Designing a nanobody against a saccharopine dehydrogenase NADP-binding domain

The target is a saccharopine dehydrogenase NADP-binding domain-containing protein from Gammaproteobacteria, possibly just one domain of it. The site spans its N-terminus, neighbouring strands, and nearby helices and loops. All structures and binding effects here come from evaluating computer-built interfaces, not from measurement.

Target sequence: MSRRIIFIGAAGEMCRLAIERFAKAKGDWELVLCDIRPELLSNLVENLPQGLATTQHLDLYDKQKLQAVVNGADLVVLGAGPYIRTSAPVIEACLEAKVPYLDF

Starting nanobody: QVQLVESGGGLVQAGGSLRLSCAASGIISSIRSVGWYRQAPGKERELVAGININRDGTYYADSVKGRFTISRDNAKNTVYLQMNSLKPEDTAVYYCAANVRGPKILPYWGQGTQVTVSS

Predicted structure:
């Protein structure tokens, strides 16, 4: 089964760099690009190989939607700052789902 | 494709128990997680409990922790929601939904089963 990588704050610069590296790497990935700015997500996915990534409008403070996105993932990458405030809810969701967490 | 069929709903008195079943068919090897959602009249659908198939992770909403238990039976391709100590506030239509490999997070939903808890 492909590995699903969730990017929260996907339109941010650090996530864009990581996404580009996944696009160049060999692997069976499914990228889910999450951000509160849906127009930026549309632009981001247009520049990626077809079928590599999908988009999800997500406010990470919406606990139920966050948990639904994290459930079934293989990795969560947080790029939405400020991390002192954004990391706690995302880490909590990852701990519940037993999904590895990464930030910058 | 995945199909989900819920069963086990009904009428129960407060303090009682019910077990909901979500039977999966189709390309079940593609399922990453299963979630139970509920929707009461006039309210938004909410995630109640979830199970992460690949990682054995479970999630429970705060309102049901300690009362509800999600589990799975791989031989029957079925996910269960055991609901104990039911309250009138638990009255809703309960849906199961599956997260699968592919472009959408939750593309597959069951038809729903009604749970009514009388006081």

Numbering is sequential along each chain rather than following an antibody scheme. Target residues are always marked "target"; all others belong to the nanobody, whose binding loops are CDR1, CDR2 and CDR3. Each round modifies the running best, initially the starting design.

Round 1. What do R32→H in CDR1 and D56→W in CDR2 do? Result: The modelled interaction gets much weaker. R32 forms salt bridges with target E30 and D74 and hydrogen-bonds to target S2, while D56 only grazes target K98. The variant cannot be placed reliably. A shorter, mostly neutral histidine probably cannot replace those bridges, though the bulky tryptophan may also matter.

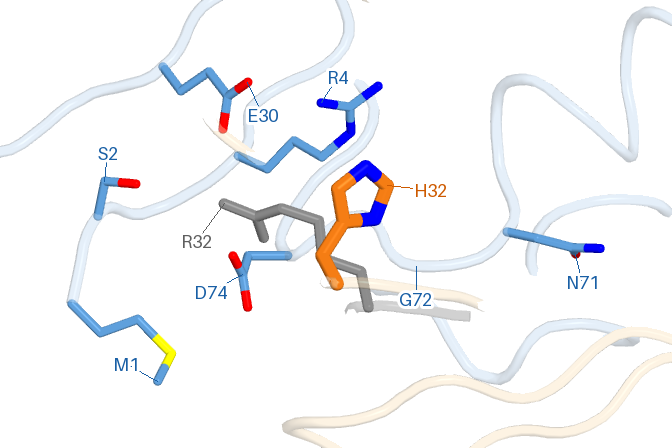
R32→H near target S2, R4, E30 and D74, with the old side chain gray, the new one orange and target residues blue. Throughout, dashed lines are the polar contacts of just the one model drawn; the text follows the consensus of the predictions, so the two can differ.

Round 2. How do P103→D and I105→N, both in CDR3, fare? Result: Predicted affinity is lower. I105 rests against target V32, whereas asparagine merely brushes it, and position 103 loses its faint contact with target T54. The salt bridge from R101 to target E30 also goes. A polar amide plausibly suits valine poorly, and removing proline may loosen the loop.

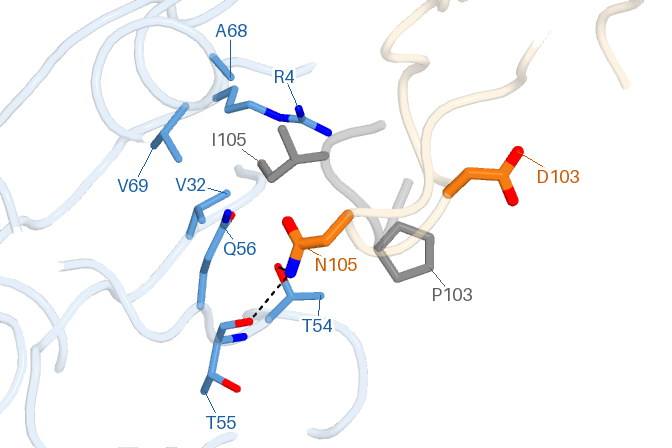
P103→D and I105→N near target V32, T54 and Q56.

Round 3. What follows from N52→R in CDR2 with N99→D in CDR3? Result: The design is much less likely to bind, by the model. N52 hydrogen-bonds to the backbone of target A97, and N99 to target R4 and the backbone of target N71. No dependable pose emerges for the variant. Aspartate cannot donate a hydrogen bond as asparagine does, but this round cannot separate the changes.

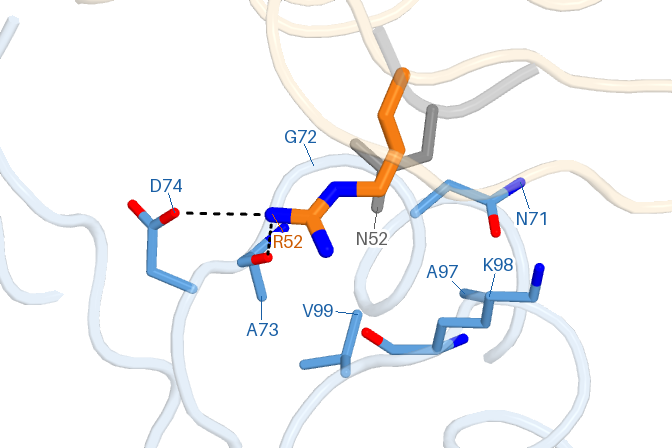
N52→R near target A73, D74, A97 and K98.

Round 4. What if N52→R comes with G57→L, also in CDR2? Result: Predicted affinity is much higher. R52 trades the bond to target A97 for backbone bonds to target A73 and K98 and a salt bridge with target D74. L57 lies against target K98, whose long hydrocarbon stem suits leucine and which glycine hardly reached. Both changes enter the running best. Since R52 works here, N99→D becomes the likelier cause of round 3's loss.

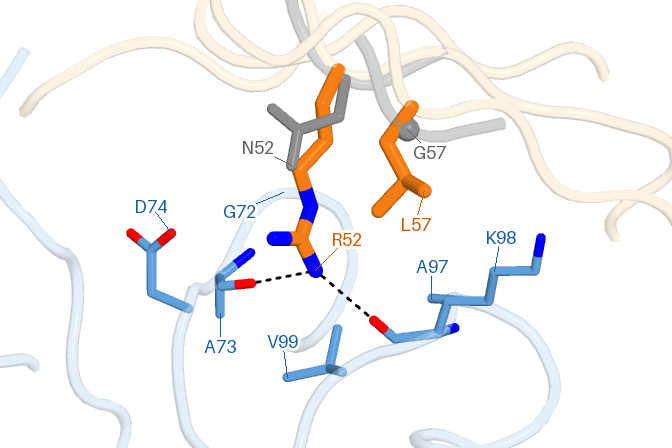
N52→R and G57→L near target A73, D74 and K98, with the old binder laid onto the new pose.

Round 5. How does CDR3 respond to G102→A and L106→V? Result: The modelled interaction weakens sharply. The G102 backbone hydrogen-bonds to target E30, and L106 leans on target K65. The variant's placement is uncertain. Alanine may restrict a backbone shape that glycine allows, or the shorter valine may fall short of the lysine.

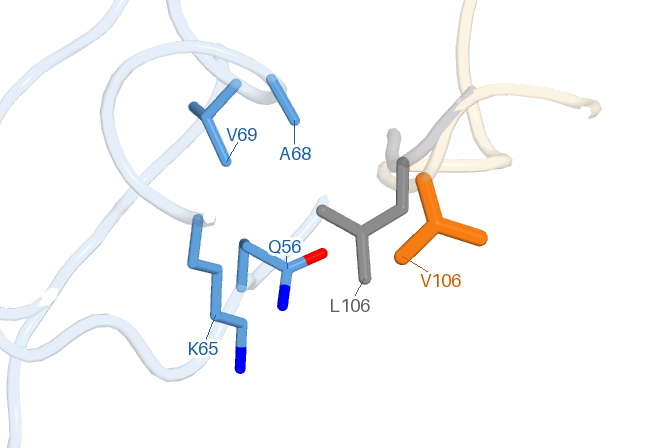
L106→V near target K65, A68 and V69, with the variant laid onto the earlier design's pose.

Round 6. What comes of I31→S in CDR1 and R52→H in CDR2? Result: Predicted affinity drops a long way. H52 bonds to the backbone of target A97, giving up arginine's bonds to target A73, D74 and K98, and R55 loses its salt bridge with target D74. I31 only skims target M1, and serine makes no lasting contact. Isoleucine might support the shape of CDR1, but neither change is tested alone.

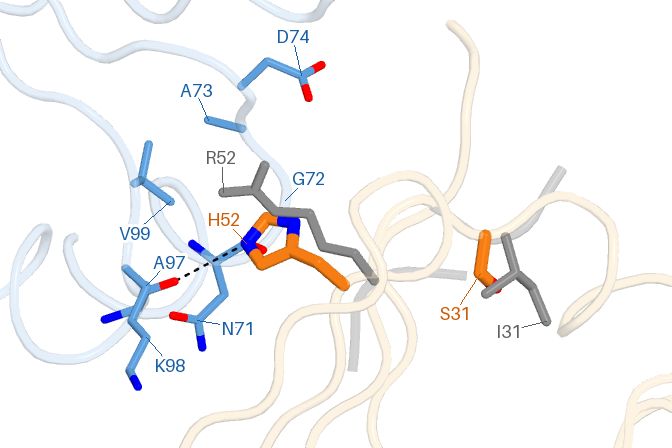
I31→S and R52→H, with target A73, D74, A97 and K98 drawn.

Round 7. What is the effect of Y59→R in CDR2 and V100→L in CDR3? Result: By the model, binding becomes far less likely. Y59 sits against target A97 and K98, and the V100 backbone bonds to target R4. The model finds no convincing arrangement afterwards. Replacing a flat ring with a positive charge beside lysine is plausibly costly, and leucine could also disturb CDR3.

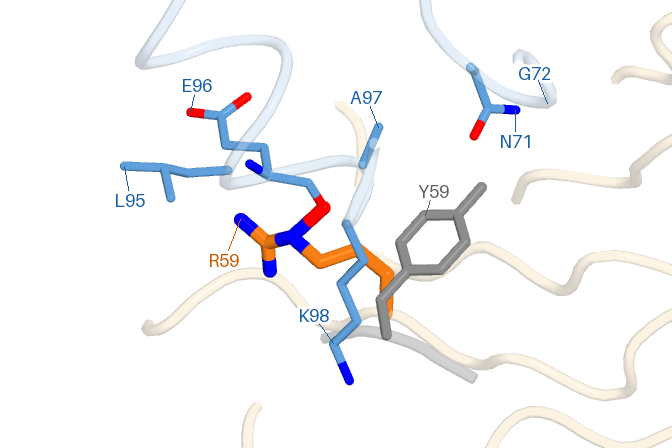
Y59→R near target E96, A97 and K98.

Round 8. What happens when R52→H is paired with Y59→F in CDR2? Result: The modelled interaction gets stronger. H52 nestles against target G72 and bonds to the backbone of target A97, while F59 keeps the ring contact with target A97 and K98. R55 gains a backbone bond to target K98, leaving both its bridge with target D74 and its position near the like-charged target R3. Both changes are carried forward. Histidine evidently can fit, which points toward I31→S in round 6.

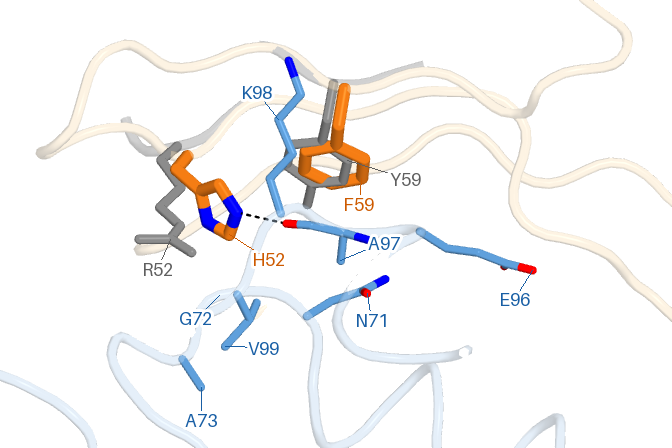
R52→H and Y59→F near target G72, A97 and K98.

Round 9. Where do F59→Y in CDR2 and N99→D in CDR3 lead? Result: Predicted affinity is much lower. F59 covers target A97 and K98, and N99 now bonds to the backbones of target A68 and N71. The variant has no trustworthy pose. Tyrosine served in earlier designs, so aspartate is the stronger suspect, probably because it offers backbone carbonyls a negative charge instead of a donor.

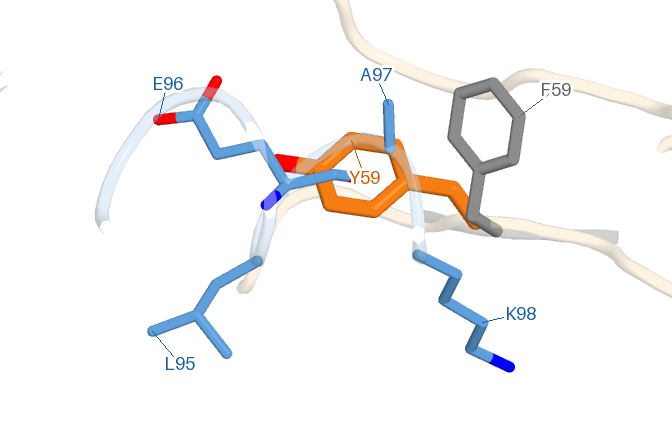
F59→Y near target E96, A97 and K98, with the variant laid onto the earlier design's pose.

Round 10. How do L57→A in CDR2 and N99→Q in CDR3 turn out? Result: The design is much less likely to bind, by the model. Alanine loses leucine's contact with target K98. Q99 still touches target N71 and bonds to target A68, but drops the backbone bond to target N71. R32 also loses its bridge with target E30. Side-chain length may matter at either changed position.

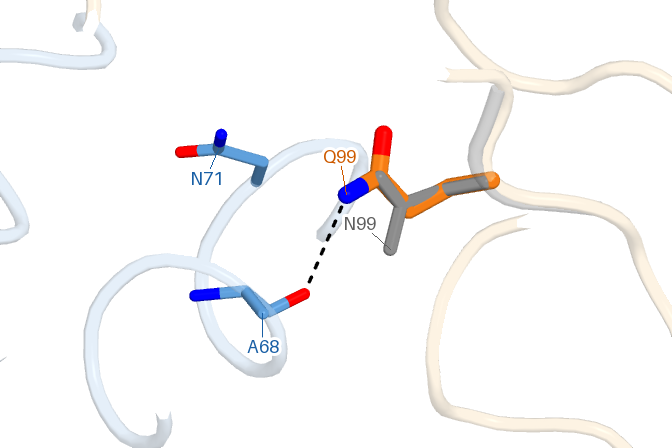
N99→Q near target A68 and N71.

Round 11. What about S33→K in CDR1 with L57→F in CDR2? Result: The modelled interaction is much weaker. K33 exchanges serine's backbone bond to target G72 for bonds to target N71 and A73, and F57 still meets target K98. Elsewhere, framework Y37 loses its bond to target N71, R32 loses its bridge with target E30, and R55 approaches target R3. The larger side chains may displace their neighbours.

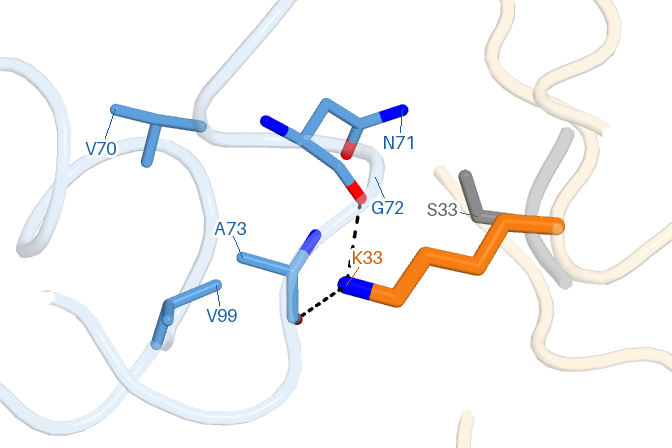
S33→K near target N71, G72 and A73.

Round 12. What do R101→Y and L106→Q do in CDR3? Result: Predicted affinity falls steeply. In the running best, R101 has only glancing contact with target R4 and E30, while L106 rests on target K65. No reliable pose is found for the variant. Losing leucine's nonpolar surface would fit round 5 too, although tyrosine's bulk could contribute.

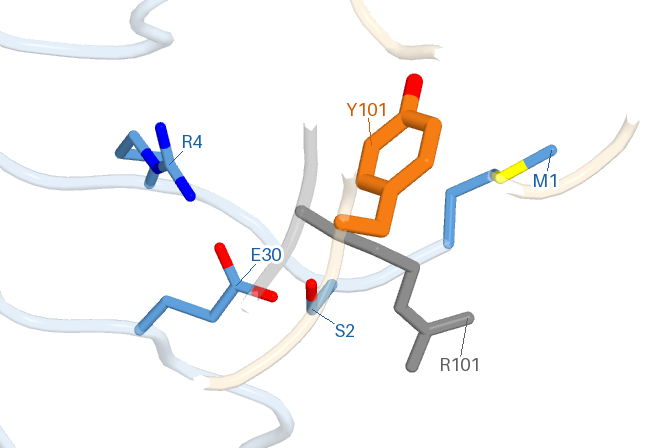
R101→Y near target S2, R4 and E30.

Round 13. How do S29→L in CDR1 and I105→L in CDR3 compare with the running best? Result: The model makes binding much less likely. Position 29 hardly reaches target M1 either way. I105 fits against target V32, T54, Q56 and V69; leucine keeps target V32 and Q56 but swaps the others for target R4. N99 also loses hold of target N71. Leucine's different branching may shift the loop.

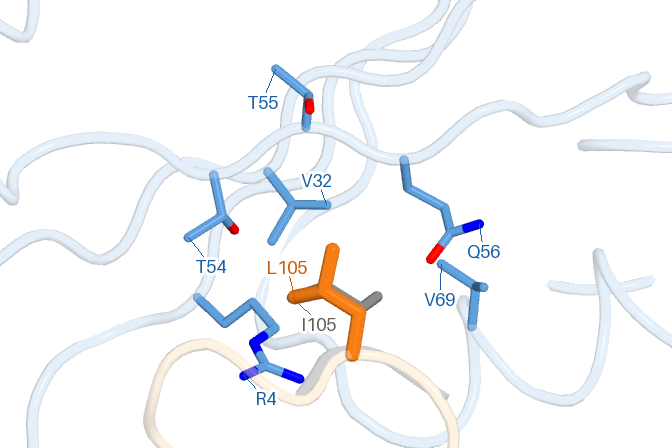
I105→L near target R4, V32, T54, Q56 and V69.

Round 14. What results from R55→K in CDR2 and R101→A in CDR3? Result: Predicted affinity is about the same, and the running best stays. K55 replaces a backbone bond to target K98 with a salt bridge to target D74, possibly an even trade. A101 is as marginal as arginine, suggesting that this side chain adds little. R32 loses its bridge with target E30 here too, so that loss alone is unlikely to explain rounds 10 and 11.

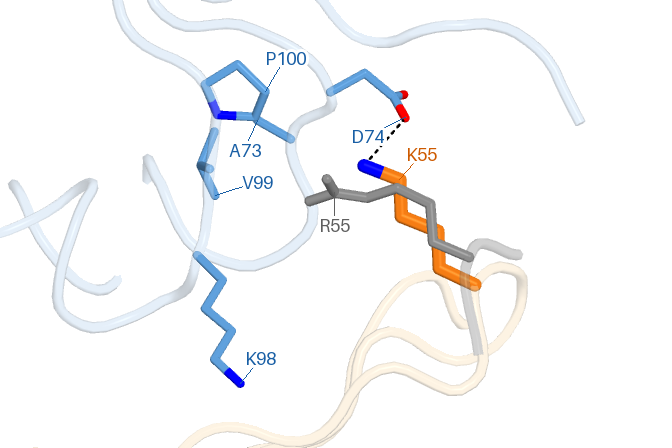
R55→K near target D74 and K98.

Round 15. What happens with R32→A in CDR1 and P107→I in CDR3? Result: The modelled interaction becomes far weaker. R32 bridges to target E30 and D74 and bonds to the backbones of target S2 and G72, while P107 touches target A68. The variant cannot be positioned with confidence. Alanine offers none of arginine's polar chemistry, and losing proline may also reshape CDR3.

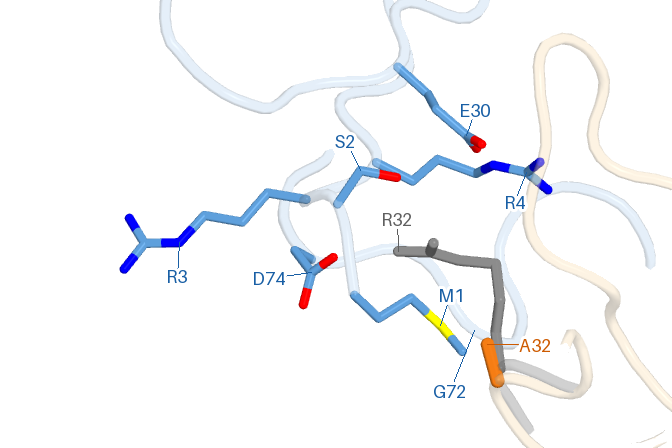
R32→A near target S2, E30, G72 and D74, with the variant laid onto the earlier design's pose.

Round 16. How do N54→G and F59→Y, both in CDR2, play out? Result: The modelled interaction is essentially unchanged, so neither is kept. Position 54 has no persistent target contact in either form, and tyrosine covers target A97 and K98 as phenylalanine does. H52 moves its backbone bond from target A97 to target G72. Either ring seems acceptable, strengthening the case against N99→D in round 9.

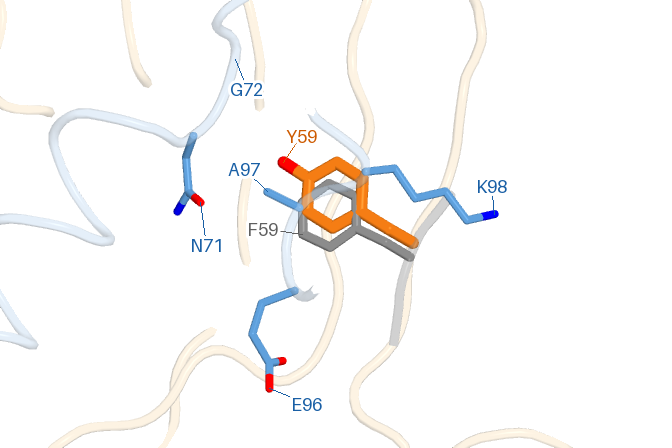
F59→Y near target E96, A97 and K98.

Round 17. What if F59→Y is instead combined with R55→P in CDR2? Result: Predicted affinity is lower. Y59 keeps target A97 and K98 and adds target E96, but proline loses arginine's backbone bond to target K98 and finds no replacement. Given round 16, proline is the likelier cause, since it cannot donate hydrogen bonds and constrains the loop.

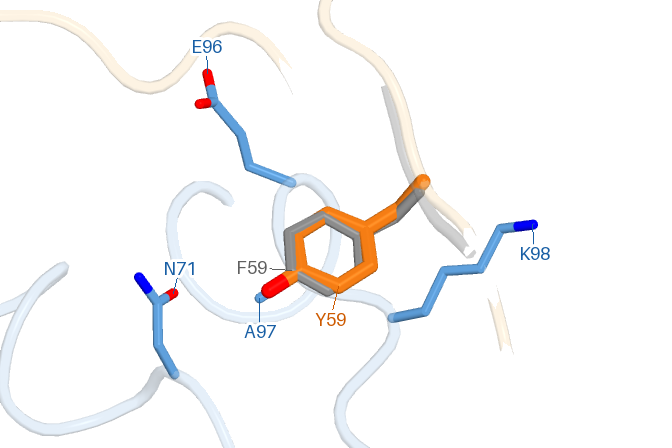
F59→Y alongside target N71, E96, A97 and K98.

Round 18. What do N99→K and I105→L bring about in CDR3? Result: The design is far less likely to bind, by the model. The changes replace the amide that bonds to target A68 and N71 and the isoleucine seated by target V32 and V69. The variant's pose is unresolved. Lysine may be too long, and I105→L also featured in round 13's loss.

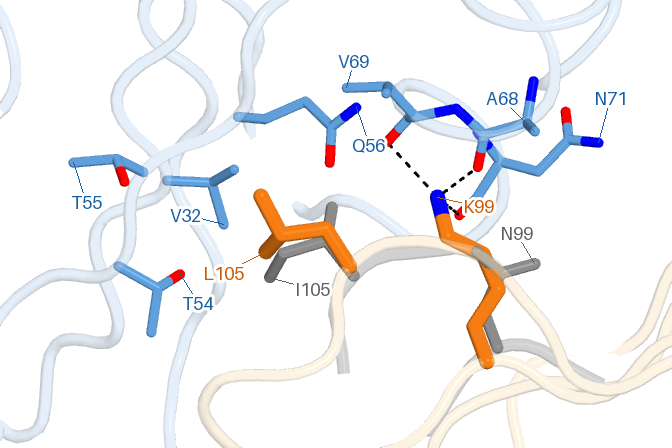
N99→K and I105→L near target V32, A68, V69 and N71.

Round 19. What is the outcome of R32→M in CDR1 with G102→H in CDR3? Result: Predicted affinity is far lower. Methionine is long but lacks the charge for R32's bridges with target E30 and D74. Histidine adds bulk where the G102 backbone bonds to target R4 and E30. With no credible pose for the variant, either explanation remains possible.

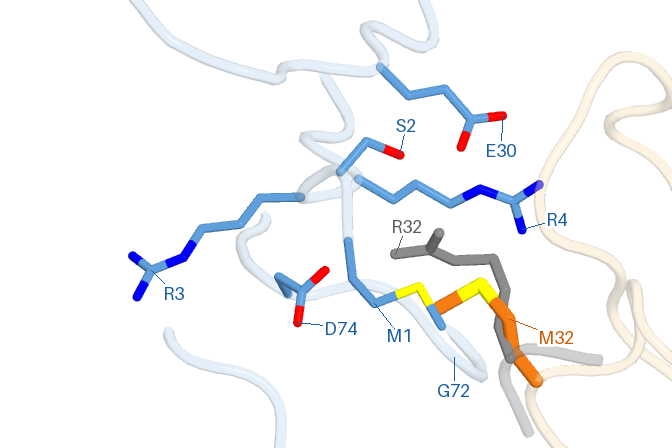
R32→M near target S2, R4, E30 and D74.

The overall best is the round 8 design, which differs from the start by N52→H, G57→L and Y59→F. Its predicted affinity is much higher, and its interface is modelled with confidence.

Final nanobody: QVQLVESGGGLVQAGGSLRLSCAASGIISSIRSVGWYRQAPGKERELVAGIHINRDLTFYADSVKGRFTISRDNAKNTVYLQMNSLKPEDTAVYYCAANVRGPKILPYWGQGTQVTVSS

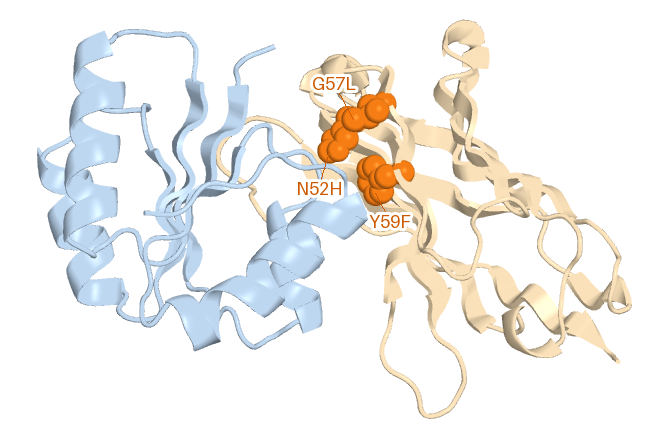
The whole final complex, with the target pale blue, the binder pale orange and the side chains that differ from the start as orange spheres.

What does this target want from a binder? Because the changes come in pairs, preferences at single positions remain inferences. In CDR1, the predictions favor arginine at 32, reaching target E30 and D74, and a small serine at 33 beside target G72. In CDR2, they favor histidine or arginine at 52 to bond with the target backbone, leucine at 57 against target K98, and phenylalanine or tyrosine at 59 over target A97 and K98. Position 55 accepts arginine or lysine.

In CDR3, the predictions favor asparagine at 99 for the backbones of target A68 and N71, and glycine at 102, whose backbone meets target R4 and E30. They also favor isoleucine at 105 against target V32 and V69, and leucine at 106 against target K65. Glycine at 54 and alanine at 101 appear tolerated. The predictions argue against removing the charge at 32, putting a charge at 59 or 99, placing proline at 55, or enlarging 33 or 102. Even mild-looking swaps such as I31→S, N99→Q and I105→L accompany large predicted losses.